User: The target is a flavodoxin-like domain-containing protein from Desulfurococcaceae.

Target sequence: MNICIVYYSKTGKTHRVVEYIKKRLEERGTKVKIFFVAPTKEYFNKFLHLNPRILYEVLAKKTIEITNIVIDQNTCSMLIIATPVWWGSASPPIYTFIEKYSGRYGNPVYCIATADLEIDYASKLKRELDEKRYNVIDCISIVNLDRDMDKLNRFIESIINRFTS

Starting minibinder sequence: MKELFEKLKNAKSIKEVMFLAFDIYKELYEQGNEELQDELEMAYNERSEKIKNAYYEKGEKEKFFDIAIETAIRIKEKMQ

Backbone model:
């Protein structure tokens, strides 16, 4: 029985949050599996938000070709979805993952939105996942690890308490 | 298409750059033209960074992003 983390990160911000969560969960005896979801053709690395490909994919809500990953309810007793926020929405690789498993994953889901602004992107992401028939327990918005450490630690404790109960 | 790339490379405002890039990318995506998609991304990044840096040099970072966000909203409305 594992907590599975599915994430994408381009600049490393989301990756650092995921690694912190993984570390804290493993320190408490939890088995964690990491699934890095990426576009098969990676984004050009300058000015991600203004990139025409990103702009088109996010605004037109395109699903894209992503790295092949498989999750299931027997291996993943809980799922944590972590994504950078681009133009107010999940990054296209994570959006594509969410579309792929809509209505097909029934175990508890937690989500994390990483963004440069202190805006409640988490509430929007939770609503979108709820509409796609995920069992979302909680979502948080993170600007960065250092600034939001207390929020992140409370989130992790909530996950541990649910997983062990 | 070549003329649109030159227009993009010479655009003076982030609004013009974004509208051009979006329209060109949409067309190239529908055609499956990955080579020109890569060329577009490179031209877009070069031009948009130049415009951004001009704003940064004037201490107008927030203004640049306000215009870009407003432009993205208008592009989204145009799609609907």
């Amino acid at each position: 029985m594992n907590i599975c983390i599915v994430y994408y990160s381009k600049t490393g911000k989301t990756h650092r949050v995921v690694e912190y969560i993984k570390k804290r969960l493993e320190e408490r005896g939890t088995k964690v599996k990491i699934f890095f979801v990426a576009p098969t053709k990676e984004y050009f690395n300058k000015f991600l938000h203004l990139n025409p490909r990103i702009l088109y994919e996010v605004l037109a809500k395109k699903t894209i070709e992503i790295t092949n990953i498989v999750i299931d309810q027997n291996t993943c007793s809980m799922l944590i979805i972590a994504t950078p926020v681009w133009w107010g929405s999940a990054s296209p690789p994570i959006y594509t993952f969410i579309e792929k498993y809509s209505g097909r994953y029934g175990n508890p889901v937690y989500c994390i939105a990483t963004a440069d602004l202190e805006i409640d992107y988490a509430s929007k992401l939770k609503r979108e996942l709820d509409e796609k028939r995920y069992n979302v327990i909680d979502c948080i918005s993170i600007v960065n690890l250092d600034r939001d450490m207390d929020k992140l630690n409370r989130f992790i404790e909530s996950i541990i308490n649910r997983f062990t109960s | 298409m070549k003329e649109l790339f030159e227009k993009l490379k010479n655009a003076k405002s982030i609004k013009e750059v974004m509208f051009l890039a979006f329209d060109i990318y949409k067309e190239l995506y529908e055609q499956g033209n990955e080579e020109l998609q890569d060329e577009l991304e490179m031209a877009y990044n070069e031009r948009s960074e130049k415009i951004k840096n001009a704003y940064y040099e004037k201490g107008e970072k927030e203004k640049f992003f306000d215009i870009a966000i407003e432009t993205a909203i208008r592009i989204k409305e145009k799609m609907q």

All structures and binding changes here are computational predictions, not observations.

Label the mutant with Y to Q at position 25 and Y to H at position 29 as a gain, a loss or neutral for binding.

Advisor: A predicted gain. Binder Y25 lies against target R53 and Y56. Q25 keeps both, adds target P52 and hydrogen bonds to the R53 backbone. Binder H29 retains the old ring's contact with target Y56 and also reaches K62. Either substitution could be responsible, and both carry forward in the current lead.

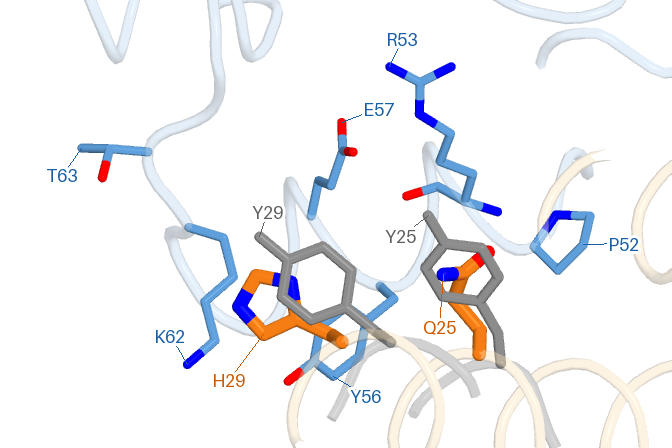
Y to Q at position 25 and Y to H at position 29 near target R53, Y56 and K62, with old side chains gray, new ones orange and target residues blue. The close-ups each come from a single predicted structure, whose polar contacts are dashed; the description keeps to bonds found in a majority of the models.

User: Would Q to L at position 25, H to T at 29, D to Q at 38 and Y to F at 44 change binding relative to the current lead?

Advisor: Yes, predicted binding is far weaker. The mutant cannot be placed reliably. It gives up the groups through which binder Q25 and Y44 hydrogen bond to the target backbone, and the charge pairing binder D38 with target K41, which may together explain the drop.

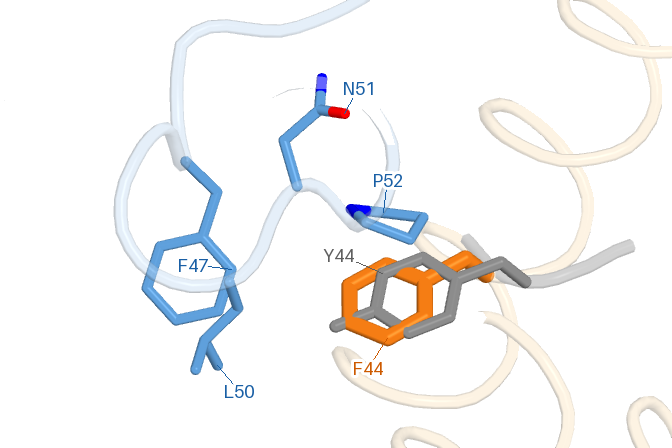
Y to F at position 44, beside target F47, L50, N51 and P52.

User: State how N to G at position 45 with A to L at 72 alters the interaction.

Advisor: The modelled interaction is diminished. Binder N45 rests on target F44 and K46, whereas glycine only grazes that loop. Binder A72 meets target W87, but leucine finds no stable partner. The binder shifts, and despite some new contacts, its Q25 and Y44 lose their hydrogen bonds to the target backbone.

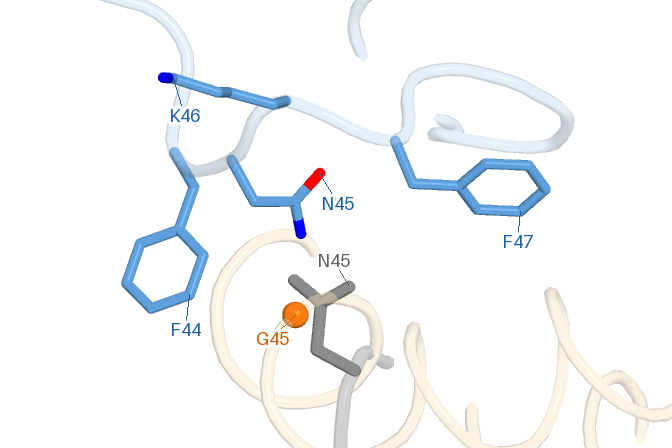
N to G at position 45, beside target F44, N45 and K46.

User: Does Q to N at position 25 with E to S at 49 compromise recognition of the target?

Advisor: Yes, recognition is predicted to suffer. Asparagine is one carbon shorter, apparently too short for the hydrogen bond to the target R53 backbone, and it only brushes P52, R53 and Y56. Binder S49 loses a faint contact with target F47, and binder H29 lets go of target K62.

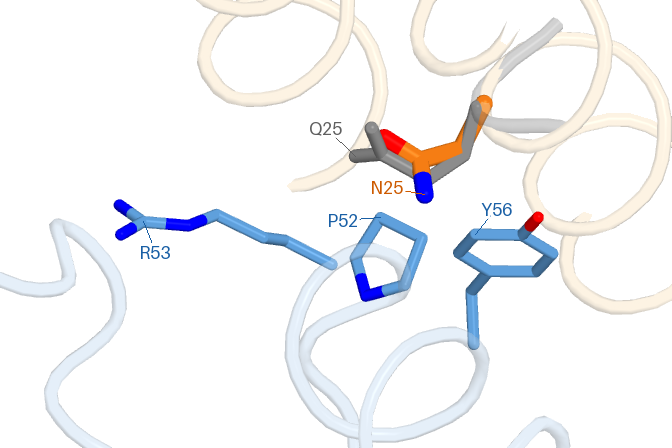
Q to N at position 25, beside target P52, R53 and Y56.

User: Is F to T at position 65 with A to I at 68 a gain, a loss or neutral?

Advisor: Neutral in the prediction, so neither is kept. Binder position 65 has no lasting target contact either way. Isoleucine at 68 keeps target L50 and adds W87, while binder A21 loses target P52, perhaps an even trade.

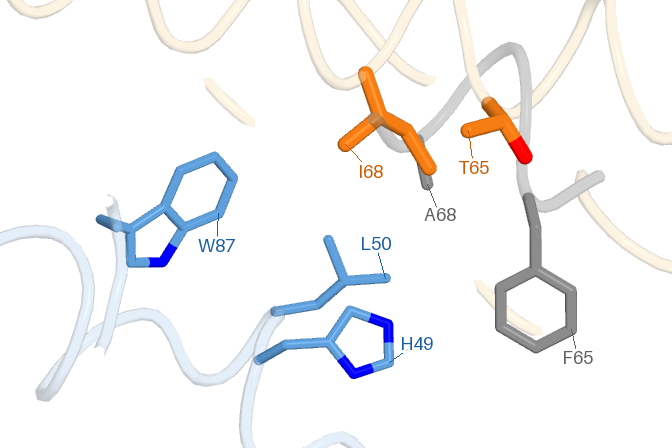
A to I at position 68 and F to T at position 65, near target H49, L50 and W87.

User: Would F to L at position 5, Q to Y at 25, D to E at 38 and N to S at 45 make any difference to binding?

Advisor: Yes, predicted binding is far stronger, and this mutant becomes the current lead. The restored binder Y25 covers target P52, R53 and Y56 without glutamine's hydrogen bond. Binder position 5 stays off the interface. Binder E38 drops the salt bridge to target K41, which now hydrogen bonds to binder Q37. Binder S45 keeps target K46 but releases F44, against which binder M42 and Y44 now settle. The small serine may let helix 3 fit this loop better, though some contacts elsewhere are lost and no substitution can be credited alone.

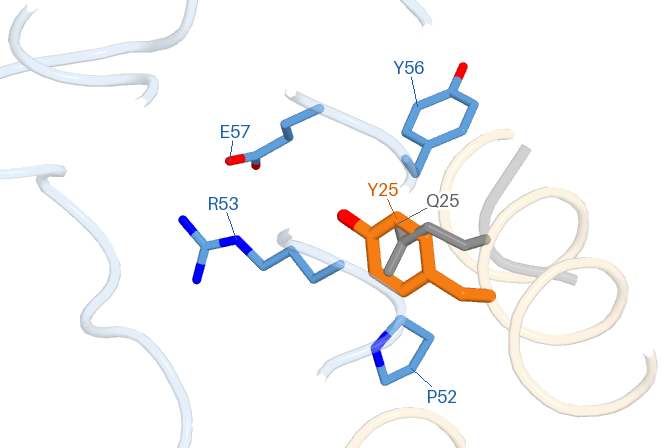
Q to Y at position 25, beside target P52, R53 and Y56.

User: How do I to K at position 14, F to I at 22, E to K at 34 and K to R at 52 alter the interaction?

Advisor: The computed interaction is greatly diminished, with no dependable arrangement of the complex. In the current lead, binder I14 contacts target L50, and binder F22 contacts target L55 and Y56. Adding a charge and removing a ring probably suit these hydrophobic surfaces poorly. Binder K52, on target F47, and binder E34, skimming target K41, could also matter.

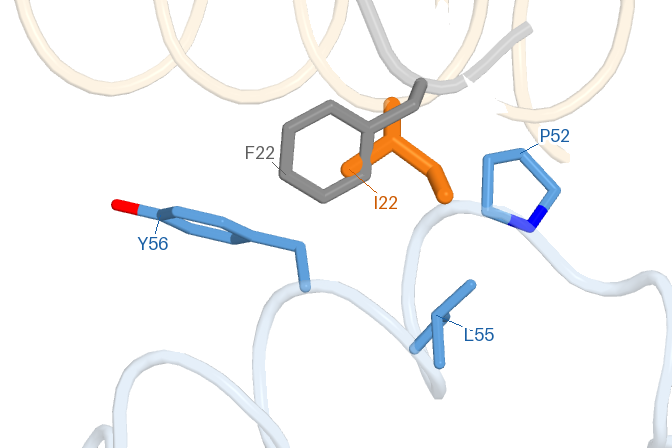
F to I at position 22, beside target P52, L55 and Y56.

User: Do S to N at position 45, N to D at 53, I to L at 75 and K to E at 76 compromise recognition?

Advisor: Yes, severely, according to the prediction. Binder position 45 trades target K46 for target F44 and N45, binder positions 75 and 76 both lose target L59, and binder position 53 remains out of contact. The binder moves, separating its Q37 from target K41 and its Y44 from target F44.

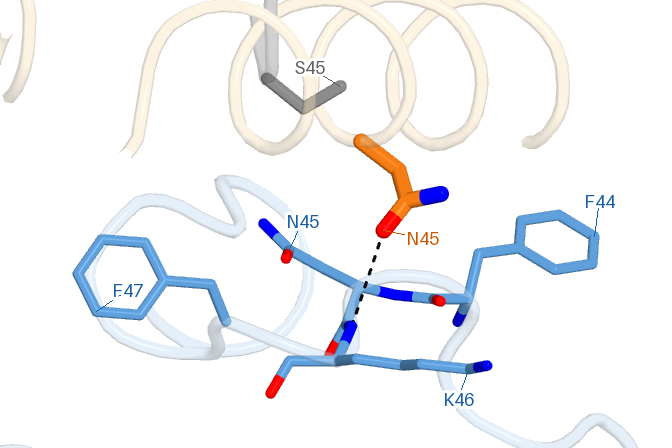
S to N at position 45, beside target F44, N45 and K46.

User: Label A to F at position 21, Y to Q at 25, Y to L at 44 and A to I at 72, taken together, as gain, loss or neutral.

Advisor: A large predicted loss, with the binding geometry uncertain. Binder Y44 normally nestles among target F44, F47, L50, N51 and P52, hydrogen bonding to N51 and the backbone of K46 and F47. A leucine side chain cannot form such bonds. Replacing the binder's alanines may also crowd target P52 and W87. Binder Q25 features in an earlier gain, so it is a less obvious culprit.

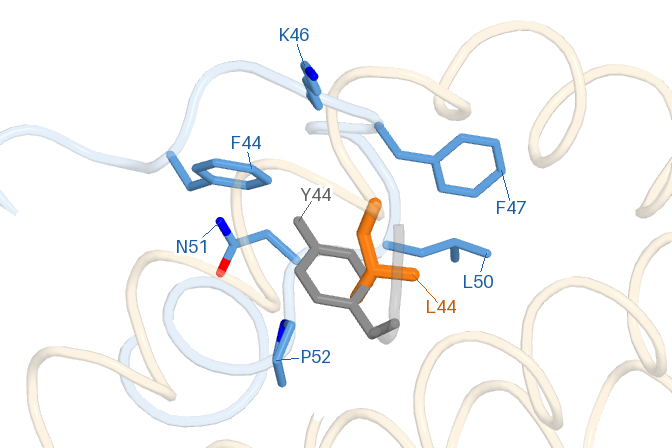
Y to L at position 44, laid onto the earlier design's pose among target F44, F47, L50 and N51.

User: Would D to E at position 23 with A to W at 68 bind any differently from the current lead?

Advisor: Yes, far more weakly in the model, which finds no convincing placement. Binder D23 has no regular target partner, while binder A68 lightly touches target L50 and W87. Tryptophan may be too large for that space.

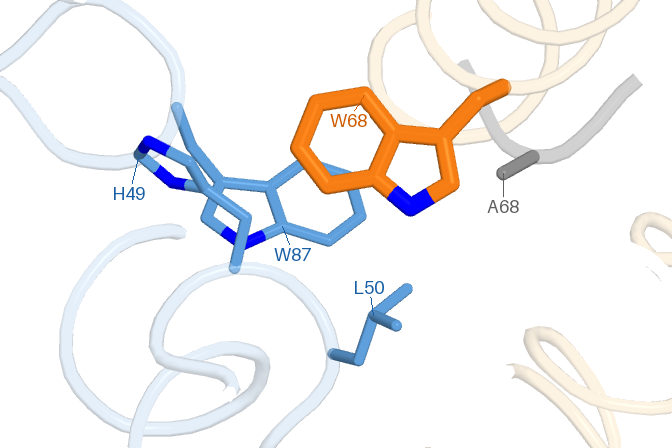
A to W at position 68, near target H49, L50 and W87.

User: State the effect on the interaction of Y to E at position 25, K to D at 26, A to I at 68 and A to W at 72.

Advisor: It is predicted to be much diminished, and the new contacts cannot be trusted. Binder Y25 and K26 both lean on target Y56, and short acidic side chains offer that ring less nonpolar surface. Tryptophan at 72 may collide with target W87, while isoleucine at 68 appears in an earlier neutral mutant.

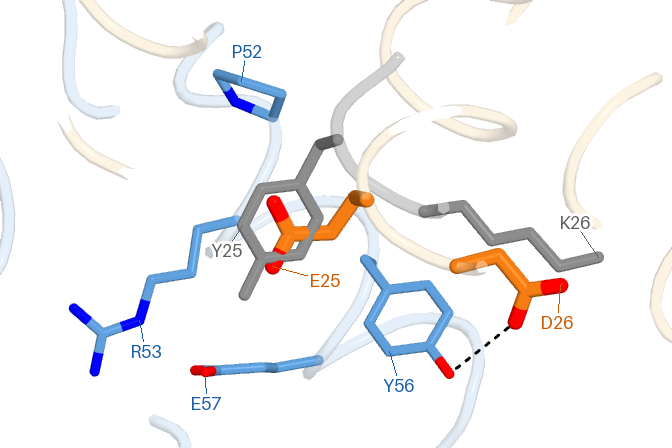
Y to E at position 25 and K to D at position 26, near target R53, Y56 and E57.

User: Does I to F at position 14 with S to D at 45 compromise recognition?

Advisor: Yes, computed recognition falls sharply. Binder position 14 contacts target L50 with either side chain. Aspartate at 45 leaves target K46 for target N45, and binder M18, Q37 and Y44 lose target L50, K41 and F44, respectively. Either substitution might unsettle the fit along this loop.

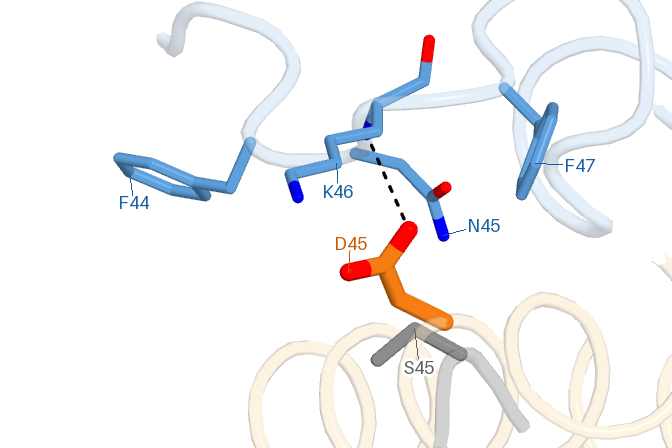
S to D at position 45, beside target F44, N45 and K46.

User: Gain, loss or neutral: K to M at position 26, A to W at 72, K to I at 76 and M to V at 79?

Advisor: A large loss is expected, and no reliable complex emerges. All four original residues touch the target: K26 at Y56, A72 at W87, K76 at L59, and M79 at L59 and A60. Bulk at binder position 72 is again a suspect, but its effect cannot be separated from the rest.

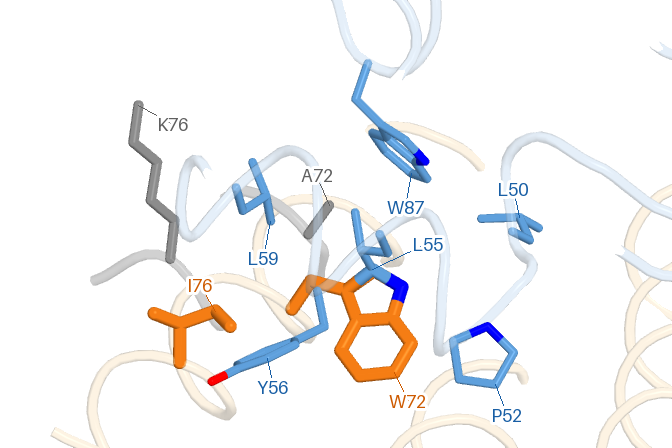
A to W at position 72 and K to I at position 76, near target L55, L59 and W87.

User: Would R to K at position 47 with I to L at 67 change binding?

Advisor: Yes, it is predicted to be far weaker. Neither binder position holds a target contact before or after. Target F44 swaps binder Y44 for S45, and target L59 loses binder I75. The effect may be indirect, but the contacts do not explain its size.

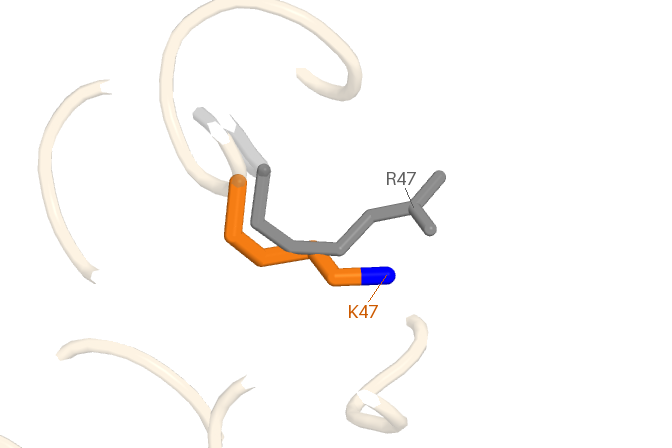
R to K at position 47, with no target residue close enough to be drawn.

User: State how F to Y at position 22, E to T at 34, L to K at 40 and S to A at 48 alter the interaction.

Advisor: The modelled interaction is greatly diminished, and the binder's placement is unresolved. The substitutions add a hydroxyl where binder F22 meets target L55 and Y56, and a charge where binder L40 meets target P52. Burying either could be costly. Binder S48 adjoins target F47 and binder E34 grazes target K41, so those changes may contribute.

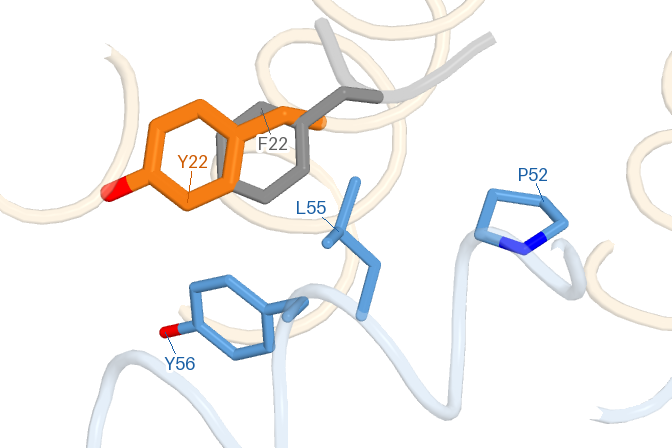
F to Y at position 22, beside target P52, L55 and Y56.

User: Does K to Y at position 61 with A to W at 68 compromise recognition?

Advisor: Yes, predicted recognition is badly compromised. Binder position 61 stays off the interface, and binder W68 only skims target L50, without alanine's light touch on W87. The binder repositions, gaining some contacts but parting its A21, Q37 and Y44 from target P52, K41 and F44, respectively. This again suggests that tryptophan is too bulky here.

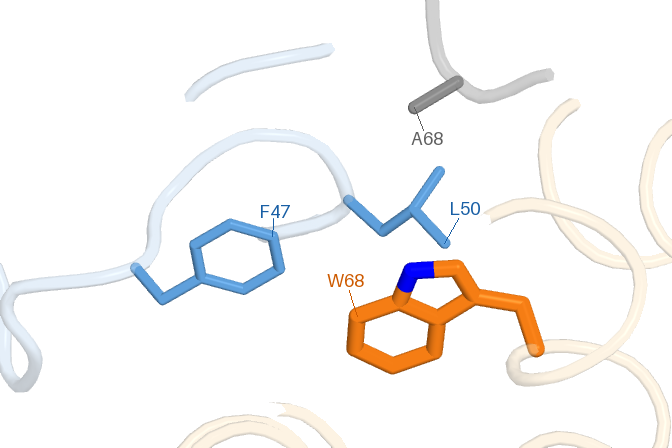
A to W at position 68 near target F47 and L50, with the old binder laid onto the new pose.

User: Label S to D at position 45 with E to D at 46 as gain, loss or neutral.

Advisor: A large computed loss. Binder position 45 moves from target K46 to F44, while binder position 46 stays unengaged. Binder Y44 loses target F44 and exchanges its backbone hydrogen bond at target K46 for one at L50. Binder Q37 loses target K41. Both mutants with aspartate at 45 fare poorly, suggesting that it fits this loop less well than serine.

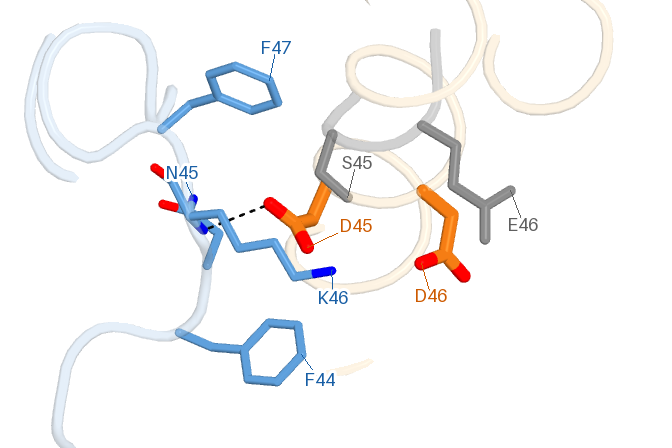
S to D at position 45 and E to D at position 46, near target F44, K46 and F47.

User: Which design is best overall, and what does this target want from a binder?

Advisor: The current lead is best, with far stronger predicted binding than the start. Its net substitutions are F to L at position 5, Y to H at 29, D to E at 38 and N to S at 45.

Final sequence: MKELLEKLKNAKSIKEVMFLAFDIYKELHEQGNEELQEELEMAYSERSEKIKNAYYEKGEKEKFFDIAIETAIRIKEKMQ

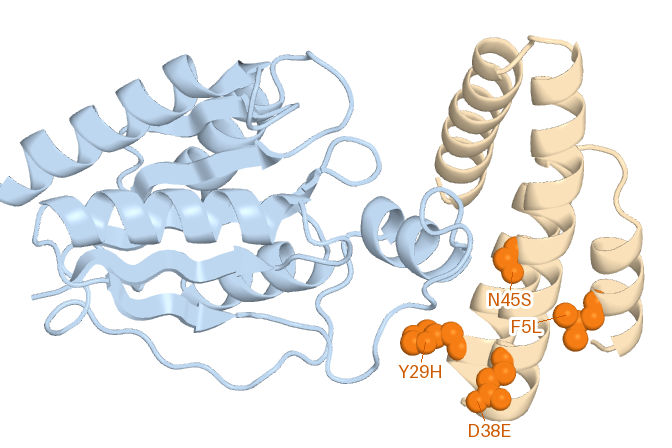
The whole final complex, with the target pale blue, the binder pale orange and side chains that differ from the start as orange spheres.

The predictions favor a largely hydrophobic face against the target helix: aromatic binder F22 and Y25, flanked by K26 and H29, around target Y56, binder A21 and L40 on target P52, and the long side chains of binder I75, K76 and M79 on target L59.

Along the target loop from K41 to N51, they favor tyrosine at binder position 44 for both packing and hydrogen bonding, a small serine at 45, a hydrogen-bonding glutamine at 37, and nonpolar residues at 14, 18, 42 and 64. Near target W87, they favor alanine at binder positions 68 and 72, though isoleucine at 68 seems tolerable.

They disfavor tryptophan at binder position 68, larger residues at 72, aspartate at 45, replacing F22 or Y44, and new charges on the hydrophobic face. Even conservative changes outside the interface can be costly. Every mutant combines substitutions, so each of these preferences remains an inference.